# Designing a minibinder for a DUF4154 protein

The target is a DUF4154 domain-containing protein from Sphingomonadales.

Target sequence: MRATRLFFALCAVAVSVPSASAGTGRQASEDAVKAAFLPKFVRYIELPASVRPEAGQPFYLCVIGRDPFGQGLDRAAANEIVDGRPIAVRRFANADAAAVTGCHAAYVAGTNAQQTTQILATLRRQPTLTITDSRWGQPRGMIHFAVEGARVRFHIDDAAAAGDGIGISSRLLALAVDVKQRPQ

Starting binder: NNDENRVFSDKEVEELKKLLKSEDPDIVMEVFFKLLKAFKESPYEKVGQVLELYELGIELSAEKRKRQ

This is the structural model for those sequences.
């Protein structure tokens, strides 16, 4: 760790030579920022009683299809405790395996838009918070990442979440660039 | 802040680190929310400082849990 930080500090000389700033010596990636958001999405939702974790069961945060995050997501999720329960990251190549496990939230990134749409359709058979990403095409889950002006942003379809009995905290809604409002 | 490659001033960073060390979980969560807002509002290439604070917050939370 310390040798790696000293190594990265030397690499900062190659990228830029900032003065005695107390800032960073490294540049965050798009995926690191998204990985920071994913466990907080789980914290700021309420699942319907029918799919809430049982005693001793974690919240399953699934990655279905492409995984741009690697172990960085696992580290970001490892210390999130929601209602006394940890978040467990699970990875699946397809929706059928994910459906057997019972995902509470899922980042969905098929190999193309058609596969992403098919995964979303399969997940609709149970209340799962679905998260998609404009990097992989136009299909949208309940939360849809979009990079705008190099800023990681997201849109929330609160109407779709309401349709599955999923509550989304006003704190999370306030972070979205827009919200499709649920019916009154 | 006013520096081209920083989101928070040195004084703000010191205060955020202090708040992340708090034993009050509500204070710590407010800091995390501030960091999430900064991620949304700044180009991702320029939020390395924010990510380092976020990672520090994660580490501190883990240490507090081990003491319990």
């Amino acid at each position: 760790m310390r040798a790696t930080r000293l190594f990265f500090a030397l690499c900062a000389v190659a990228v830029s030579v900032p003065s005695a700033s107390a800032g960073t010596g490294r540049q965050a990636s798009e995926d690191a920022v998204k990985a920071a958001f994913l466990p907080k999405f789980v914290r700021y939702i309420e699942l319907p009683a029918s799919v809430r974790p049982e005693a001793g069961q974690p919240f399953y945060l699934c990655v279905i299809g492409r995984d741009p995050f690697g172990q960085g997501l696992d580290r970001a999720a490892a210390n999130e405790i929601v209602d006394g329960r940890p978040i467990a990251v699970r990875r699946f190549a397809n929706a059928d395996a994910a459906a057997v496990t019972g995902c509470h939230a899922a980042y969905v990134a098929g190999t193309n838009a058609q596969q992403t749409t098919q995964i979303l359709a399969t997940l609709r058979r149970q209340p799962t918070l679905t998260i998609t990403d404009s990097r992989w095409g136009q299909p949208r889950g309940m939360i849809h990442f979009a990079v705008e002006g190099a800023r990681v942003r997201f849109h929330i379809d609160d109407a779709a979440a309401a349709g599955d009995g999923i509550g989304i905290s006003s704190r999370l809604l306030a972070l979205a660039v827009d919200v499709k409002q649920r019916p009154q | 802040n006013n520096d081209e490659n920083r989101v928070f001033s040195d004084k703000e960073v010191e205060e955020l680190k202090k708040l992340l060390k708090s034993e009050d979980p509500d204070i710590v969560m407010e800091v995390f929310f501030k960091l999430l807002k900064a991620f949304k509002e700044s180009p991702y290439e320029k939020v390395g400082q924010v990510l380092e604070l976020y990672e520090l917050g994660i580490e501190l939370s883990a240490e507090k849990r081990k003491r319990q």

All structures and outcomes here are computed predictions rather than measurements.

## Helix 3 and its neighbours

Problem: Round 1 makes S42N/Y54F in the starting binder. Loop residue S42 grazes target A150 and R151, while Y54, in helix 3, packs against target A36 and K40 and hydrogen-bonds to the A36 backbone. Would one anticipate weaker predicted binding?

Solution: No, better binding is predicted, and this design becomes the incumbent. N42 remains peripheral, and F54 keeps the packing without the hydrogen bond. Binder K37 now meets target L175, and binder I58 meets target A76. The ring seems to matter more than its hydroxyl, though neither replacement can be credited alone.

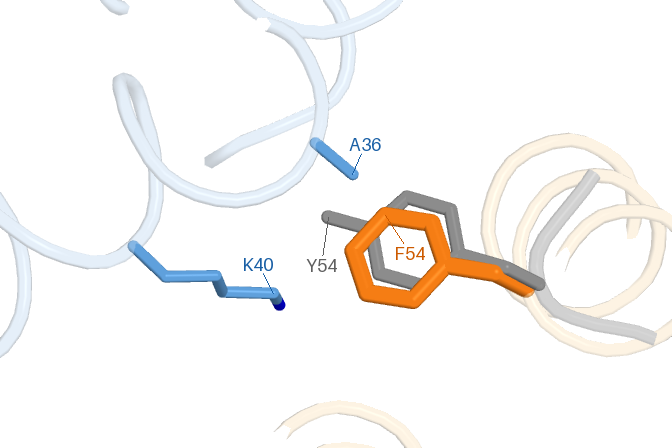
Y54F beside target A36 and K40, with the old side chain gray, the new one orange and target residues blue. Only one of the repeated predictions is pictured each time, with dashes for its possible hydrogen bonds; the text goes by what most predictions agree on, which may be fewer bonds.

Problem: Round 2 tries K37Y/Y44F. K37, in helix 2, rests on target L175. Y44, in helix 3, packs against target S29, E30, V147, A150 and V152, with a backbone-to-backbone hydrogen bond to A150. Does this sacrifice predicted binding strength?

Solution: No, predicted strength is about preserved, and the incumbent stays. Both new rings keep the old contacts, and binder E41 gains a salt bridge to target R153. The hydroxyl at 44 appears dispensable.

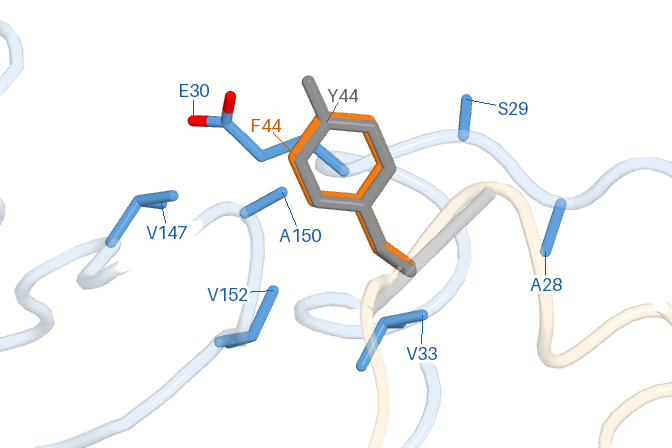
Y44F among target S29, E30, V147, A150 and V152.

Problem: Round 3 brings L51P/I58V to helix 3, where L51 touches target A28 and I58 touches target A76 and N79. Would the modelled grip tighten or loosen?

Solution: It is predicted to loosen greatly, so the pair is dropped. No reliable binding arrangement emerges. Proline lacks the amide hydrogen a helix needs and is the likelier cause, although the shorter valine may contribute.

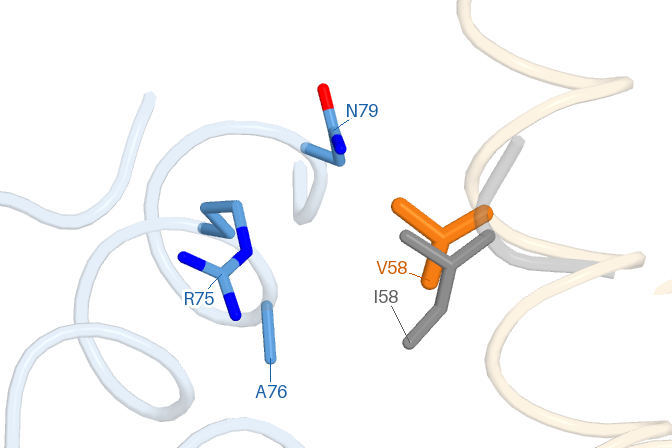
I58V overlaid on the incumbent's pose, near target R75, A76 and N79.

## Around the loop between helices 2 and 3

Problem: Round 4 introduces K40F/G48K. Binder K40, late in helix 2, lies against target L175, and G48, in helix 3, brushes target R26 and A28. Would you expect a stronger or weaker binder?

Solution: A much weaker one is expected, and the incumbent stands. F40 reaches target F37, V152, R153, F154 and L175, while K48 finds no lasting partner. The binder shifts: its Y44 picks up target R26 and R151, and its L51 leaves target A28. The bulky ring may fit only by displacing the binder, though the lysine could share the blame.

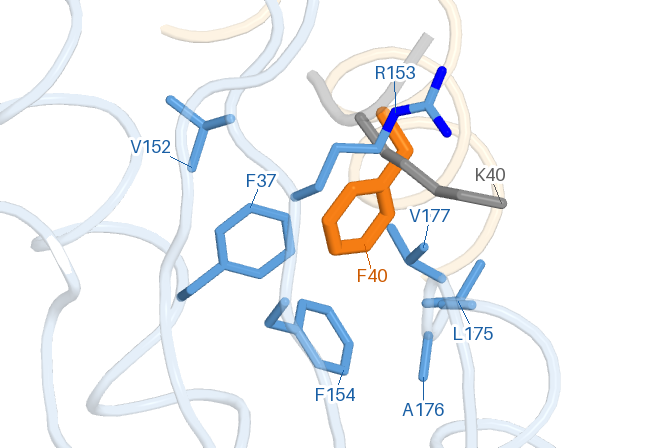
K40F with target F37, V152, R153, F154 and L175.

Problem: Round 5 tests P43S/Y44S. Loop residue P43 leans on target R151, and binder Y44 occupies the patch around target V147, A150 and V152. Would one anticipate a drop in predicted binding?

Solution: Yes, far weaker binding is predicted, and neither serine is kept. The binder cannot be placed with confidence. Losing both the ring's nonpolar surface and proline's stiffness plausibly undoes this anchor.

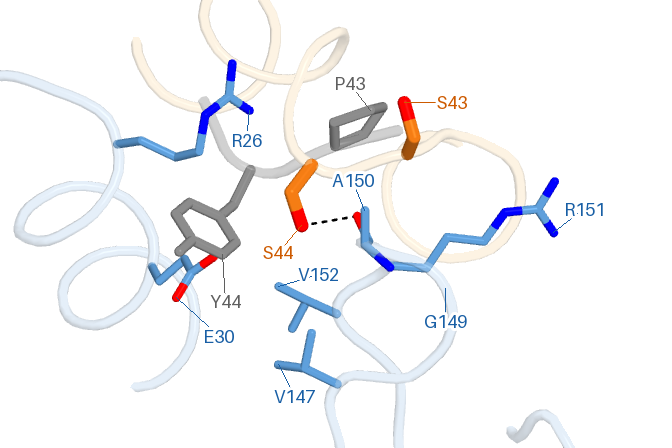
P43S/Y44S near target E30, V147, A150, R151 and V152.

Problem: Round 6 makes N42D/E45G. N42 skims target A150 and R151, and E45, early in helix 3, skims target A28. Does this sacrifice predicted strength?

Solution: Yes, much of it, and the incumbent remains. The prediction yields no dependable pose. Such faint original contacts do not explain the loss; glycine may destabilize the start of the helix, or the new charge may disturb the loop.

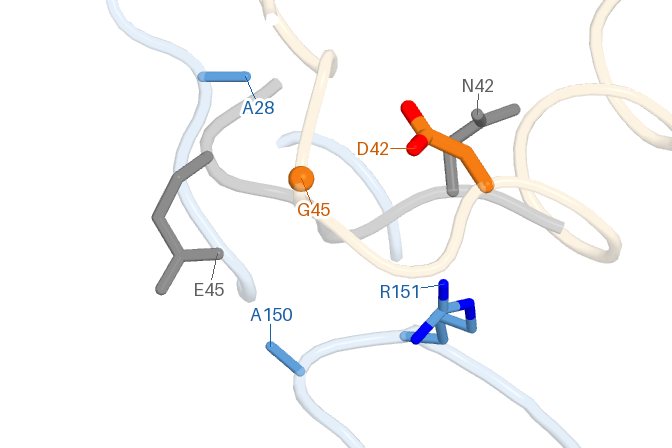
N42D/E45G overlaid on the incumbent's pose, with target A28, A150 and R151.

## The faces of helices 2 and 3

Problem: Round 7 applies F32M/I58F. F32, in helix 2, packs against target K40, and I58 against target A76 and N79. Would the modelled grip tighten or loosen?

Solution: It is predicted to loosen, so both are discarded. The new residues keep those partners, but binder M29 loses target R43 and binder R65 stops packing against target N79. The changed shapes may seat the helices less snugly.

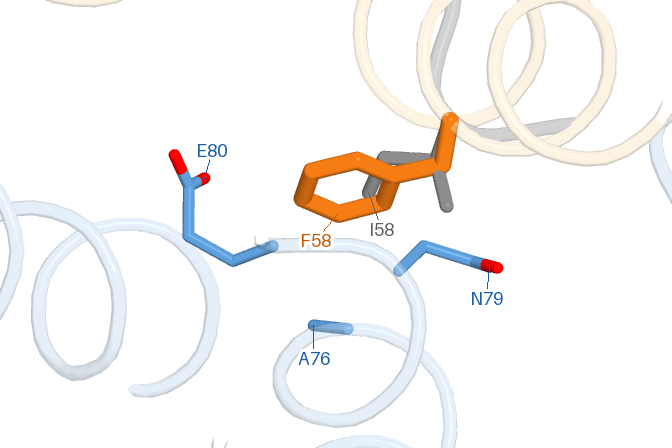
I58F by target A76, N79 and E80, with the old binder overlaid on the new pose.

Problem: Round 8 tries M29S/L51Y. M29, in helix 2, contacts target R43, and L51 contacts target A28. Would you expect a stronger or weaker binder?

Solution: Neither; the prediction is comparable, and the incumbent holds. Binder S29 only grazes target Y44, while Y51 covers target A28 and A32. Either both positions are tolerant or a gain offsets a loss.

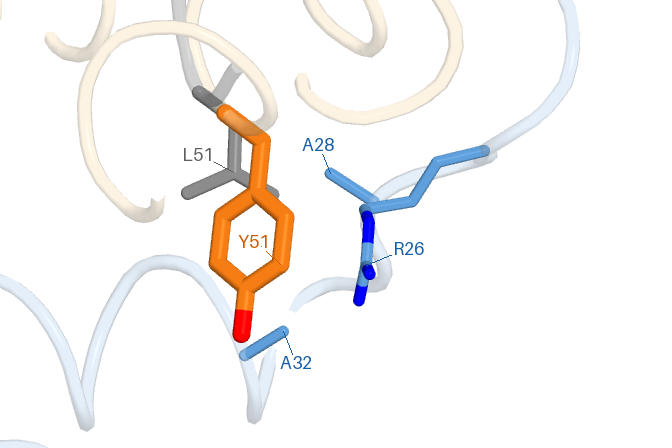
L51Y alongside target R26, A28 and A32.

Problem: Round 9 combines Y44F/E52P. Binder Y44 sits in its patch by target V147, A150 and V152, and E52, within helix 3, lies against target R26. Would this variant be expected to bind less well than the incumbent?

Solution: Yes, far weaker binding is expected, so the pair is set aside. F44 retains its contacts except target S29, P52 makes none consistently, and binder L51 gains target A32. Since Y44F is tolerated in round 2, suspicion falls on proline distorting the helix.

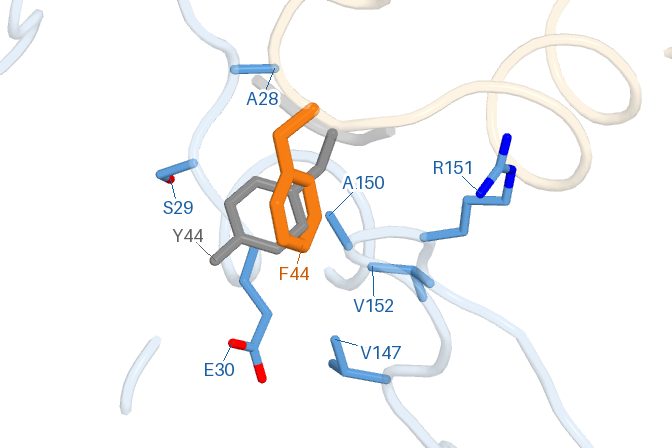
Y44F with target S29, E30, V147, A150 and V152.

Problem: Round 10 places F33I/K40I in helix 2. F33 packs against target R171 and L175, and binder K40 also meets L175. Does this sacrifice predicted strength?

Solution: No, it is roughly preserved, and the incumbent is unchanged. I33 touches target Y44 and R171. I40 packs against target F37 and L175 and forms a backbone hydrogen bond to target R153. Binder M29 trades target R43 for R171, and binder I58 loses target A76. Gains and losses may cancel.

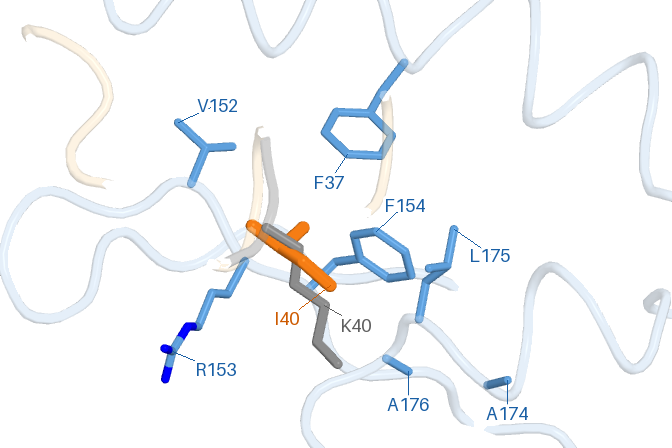
K40I near target F37, R153 and L175.

Problem: Round 11 makes F33Y/K40V at the same sites, where F33 meets target R171 and L175 and binder K40 meets L175. Would the modelled grip tighten or loosen?

Solution: It is predicted to tighten, making this the new incumbent. Y33 keeps the packing and adds a hydrogen bond to the target R171 backbone. V40 settles against target F37, while binder L36 loses target L175. The added hydroxyl and a compact nonpolar group at 40 could each help; this pairing cannot separate them.

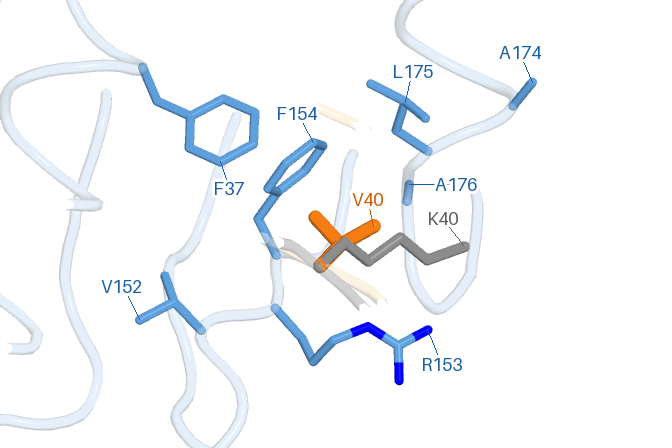
K40V near target F37, V152 and L175.

## The loop and its flanks

Problem: Round 12 tests N42W/E45A. N42 lightly touches target A150 and R151, and E45 lightly touches target Q27 and A28. Would you expect a stronger or weaker binder?

Solution: Neither; similar binding is expected, and the incumbent stays. W42 merely brushes R151, and A45 stays marginal to Q27 and A28. Unlike the glycine of round 6, alanine favors a helix, which may explain the difference.

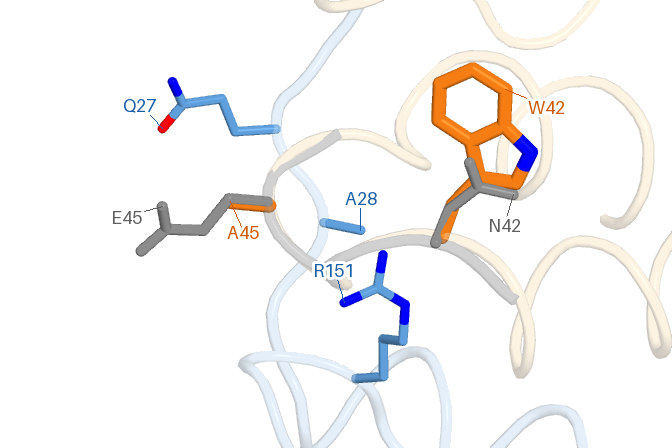
N42W/E45A beside target Q27, A28 and R151.

Problem: Round 13 introduces E30D/Y44P. Binder E30, in helix 2, forms a salt bridge with target R171, and binder Y44 both packs around target V147 and V152 and bonds to the A150 backbone. Would one anticipate weaker predicted binding?

Solution: Yes, much weaker binding is predicted, and the pair is dropped. D30 keeps the salt bridge, but P44 touches only target R26 and A150, without the hydrogen bond. Helix 2 contacts also rearrange, with V40 leaving target F37. Proline can supply neither an aromatic surface nor a backbone donor, making it the probable cause.

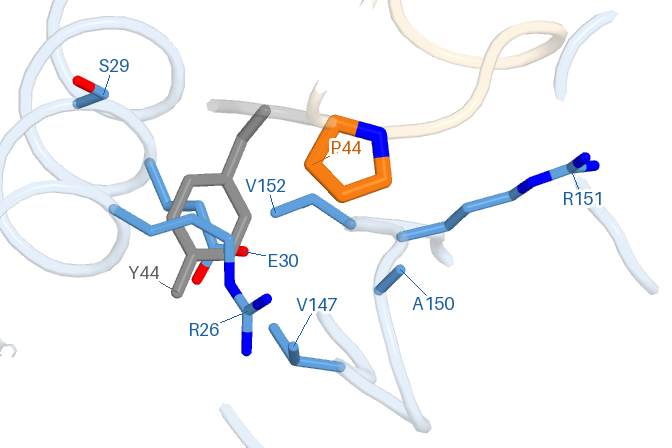
Y44P among target R26, V147, A150 and V152.

Problem: Round 14 tries E41N/N42S. E41, at the end of helix 2, makes a backbone hydrogen bond to target R151, and N42 skims target A150 and R151. Does this sacrifice predicted strength?

Solution: No, it stays about level, and the incumbent is retained. N41 keeps the bond, and S42 remains peripheral. A backbone interaction presumably depends little on the side chain. Restoring serine without evident cost also hints that Y54F drives the gain in round 1.

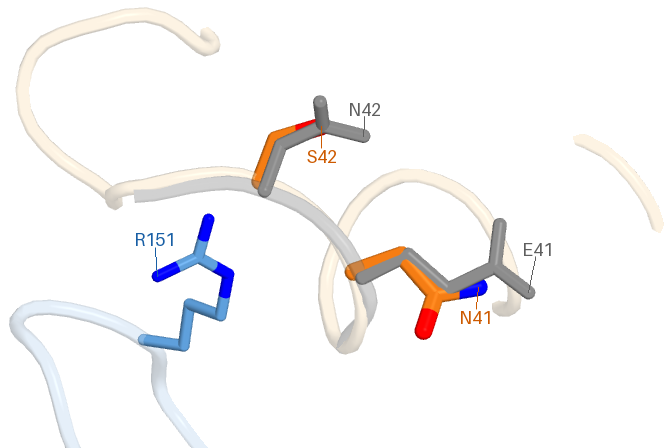
E41N/N42S next to target R151.

## The edges of the interface

Problem: Round 15 makes K37Y/A62E. K37 rests on target L175, and A62, far along helix 3, rests on target N79. Would the modelled grip tighten or loosen?

Solution: It is predicted to loosen sharply, so neither is adopted. No trustworthy pose is found. K37Y is tolerated in round 2, albeit on an earlier incumbent, which suggests that a larger, charged side chain at 62 fits poorly against N79.

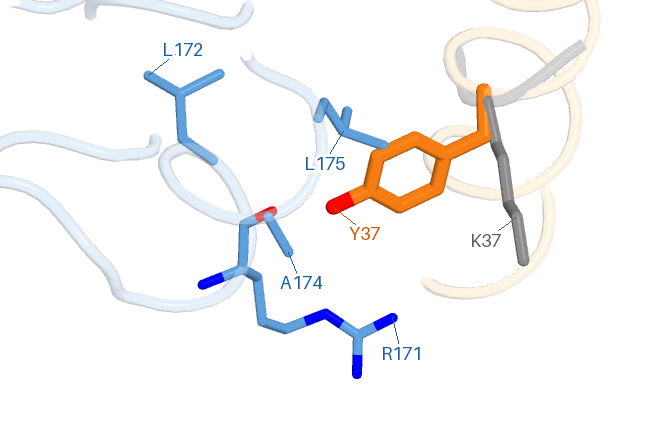
K37Y overlaid on the incumbent's pose, near target R171, A174 and L175.

Problem: Round 16 applies G48W/R65S to helix 3. G48 grazes target R26 and A28, while R65 hydrogen-bonds to target N79 and packs against target I81. Would you expect a stronger or weaker binder?

Solution: Neither; comparable binding is expected, and the incumbent remains. Neither new residue holds a consistent target contact. The arginine's interactions seem to add little, and bulk at 48 appears tolerable.

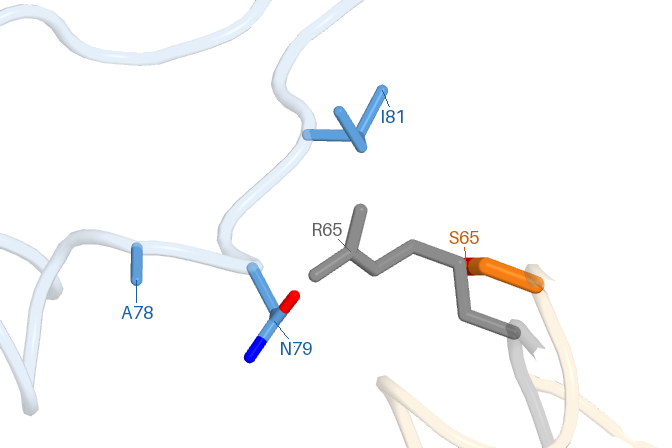
R65S near target A78, N79 and I81.

## What the target wants

The best design comes from round 11 and carries F33Y/K40V/S42N/Y54F. It is predicted to bind far better than the start, with a confidently modelled interface.

Final binder: NNDENRVFSDKEVEELKKLLKSEDPDIVMEVFYKLLKAFVENPYEKVGQVLELFELGIELSAEKRKRQ

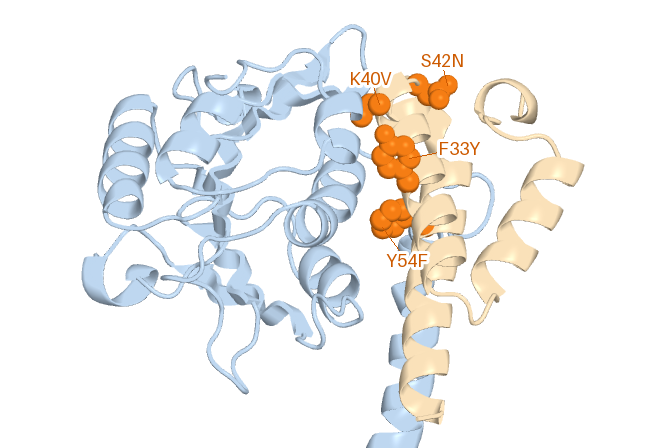
The whole final complex, with the target pale blue, the binder pale orange and side chains changed from the start as orange spheres.

The predictions favor an aromatic ring at binder position 44, against target V147, A150 and V152, with its backbone free to bond to A150. They favor phenylalanine at 54 against target A36 and K40, and tyrosine at 33 by target R171 and L175 together with a compact nonpolar residue at 40 by target F37. Because all replacements come in pairs, these individual preferences are inferences.

Binder L36 and F39 pack around target F37, and binder E30 and E55 pair with target R171 and R26, respectively, though their importance is not isolated. Positions 29, 41, 42, 48 and 65 accept some variation.

The predictions favor keeping F32, P43, I58 and a small residue at 62. They argue against proline in helix 3, glycine at 45 and a bulky ring at 40, where extra contacts accompany a shifted pose and much weaker predicted binding.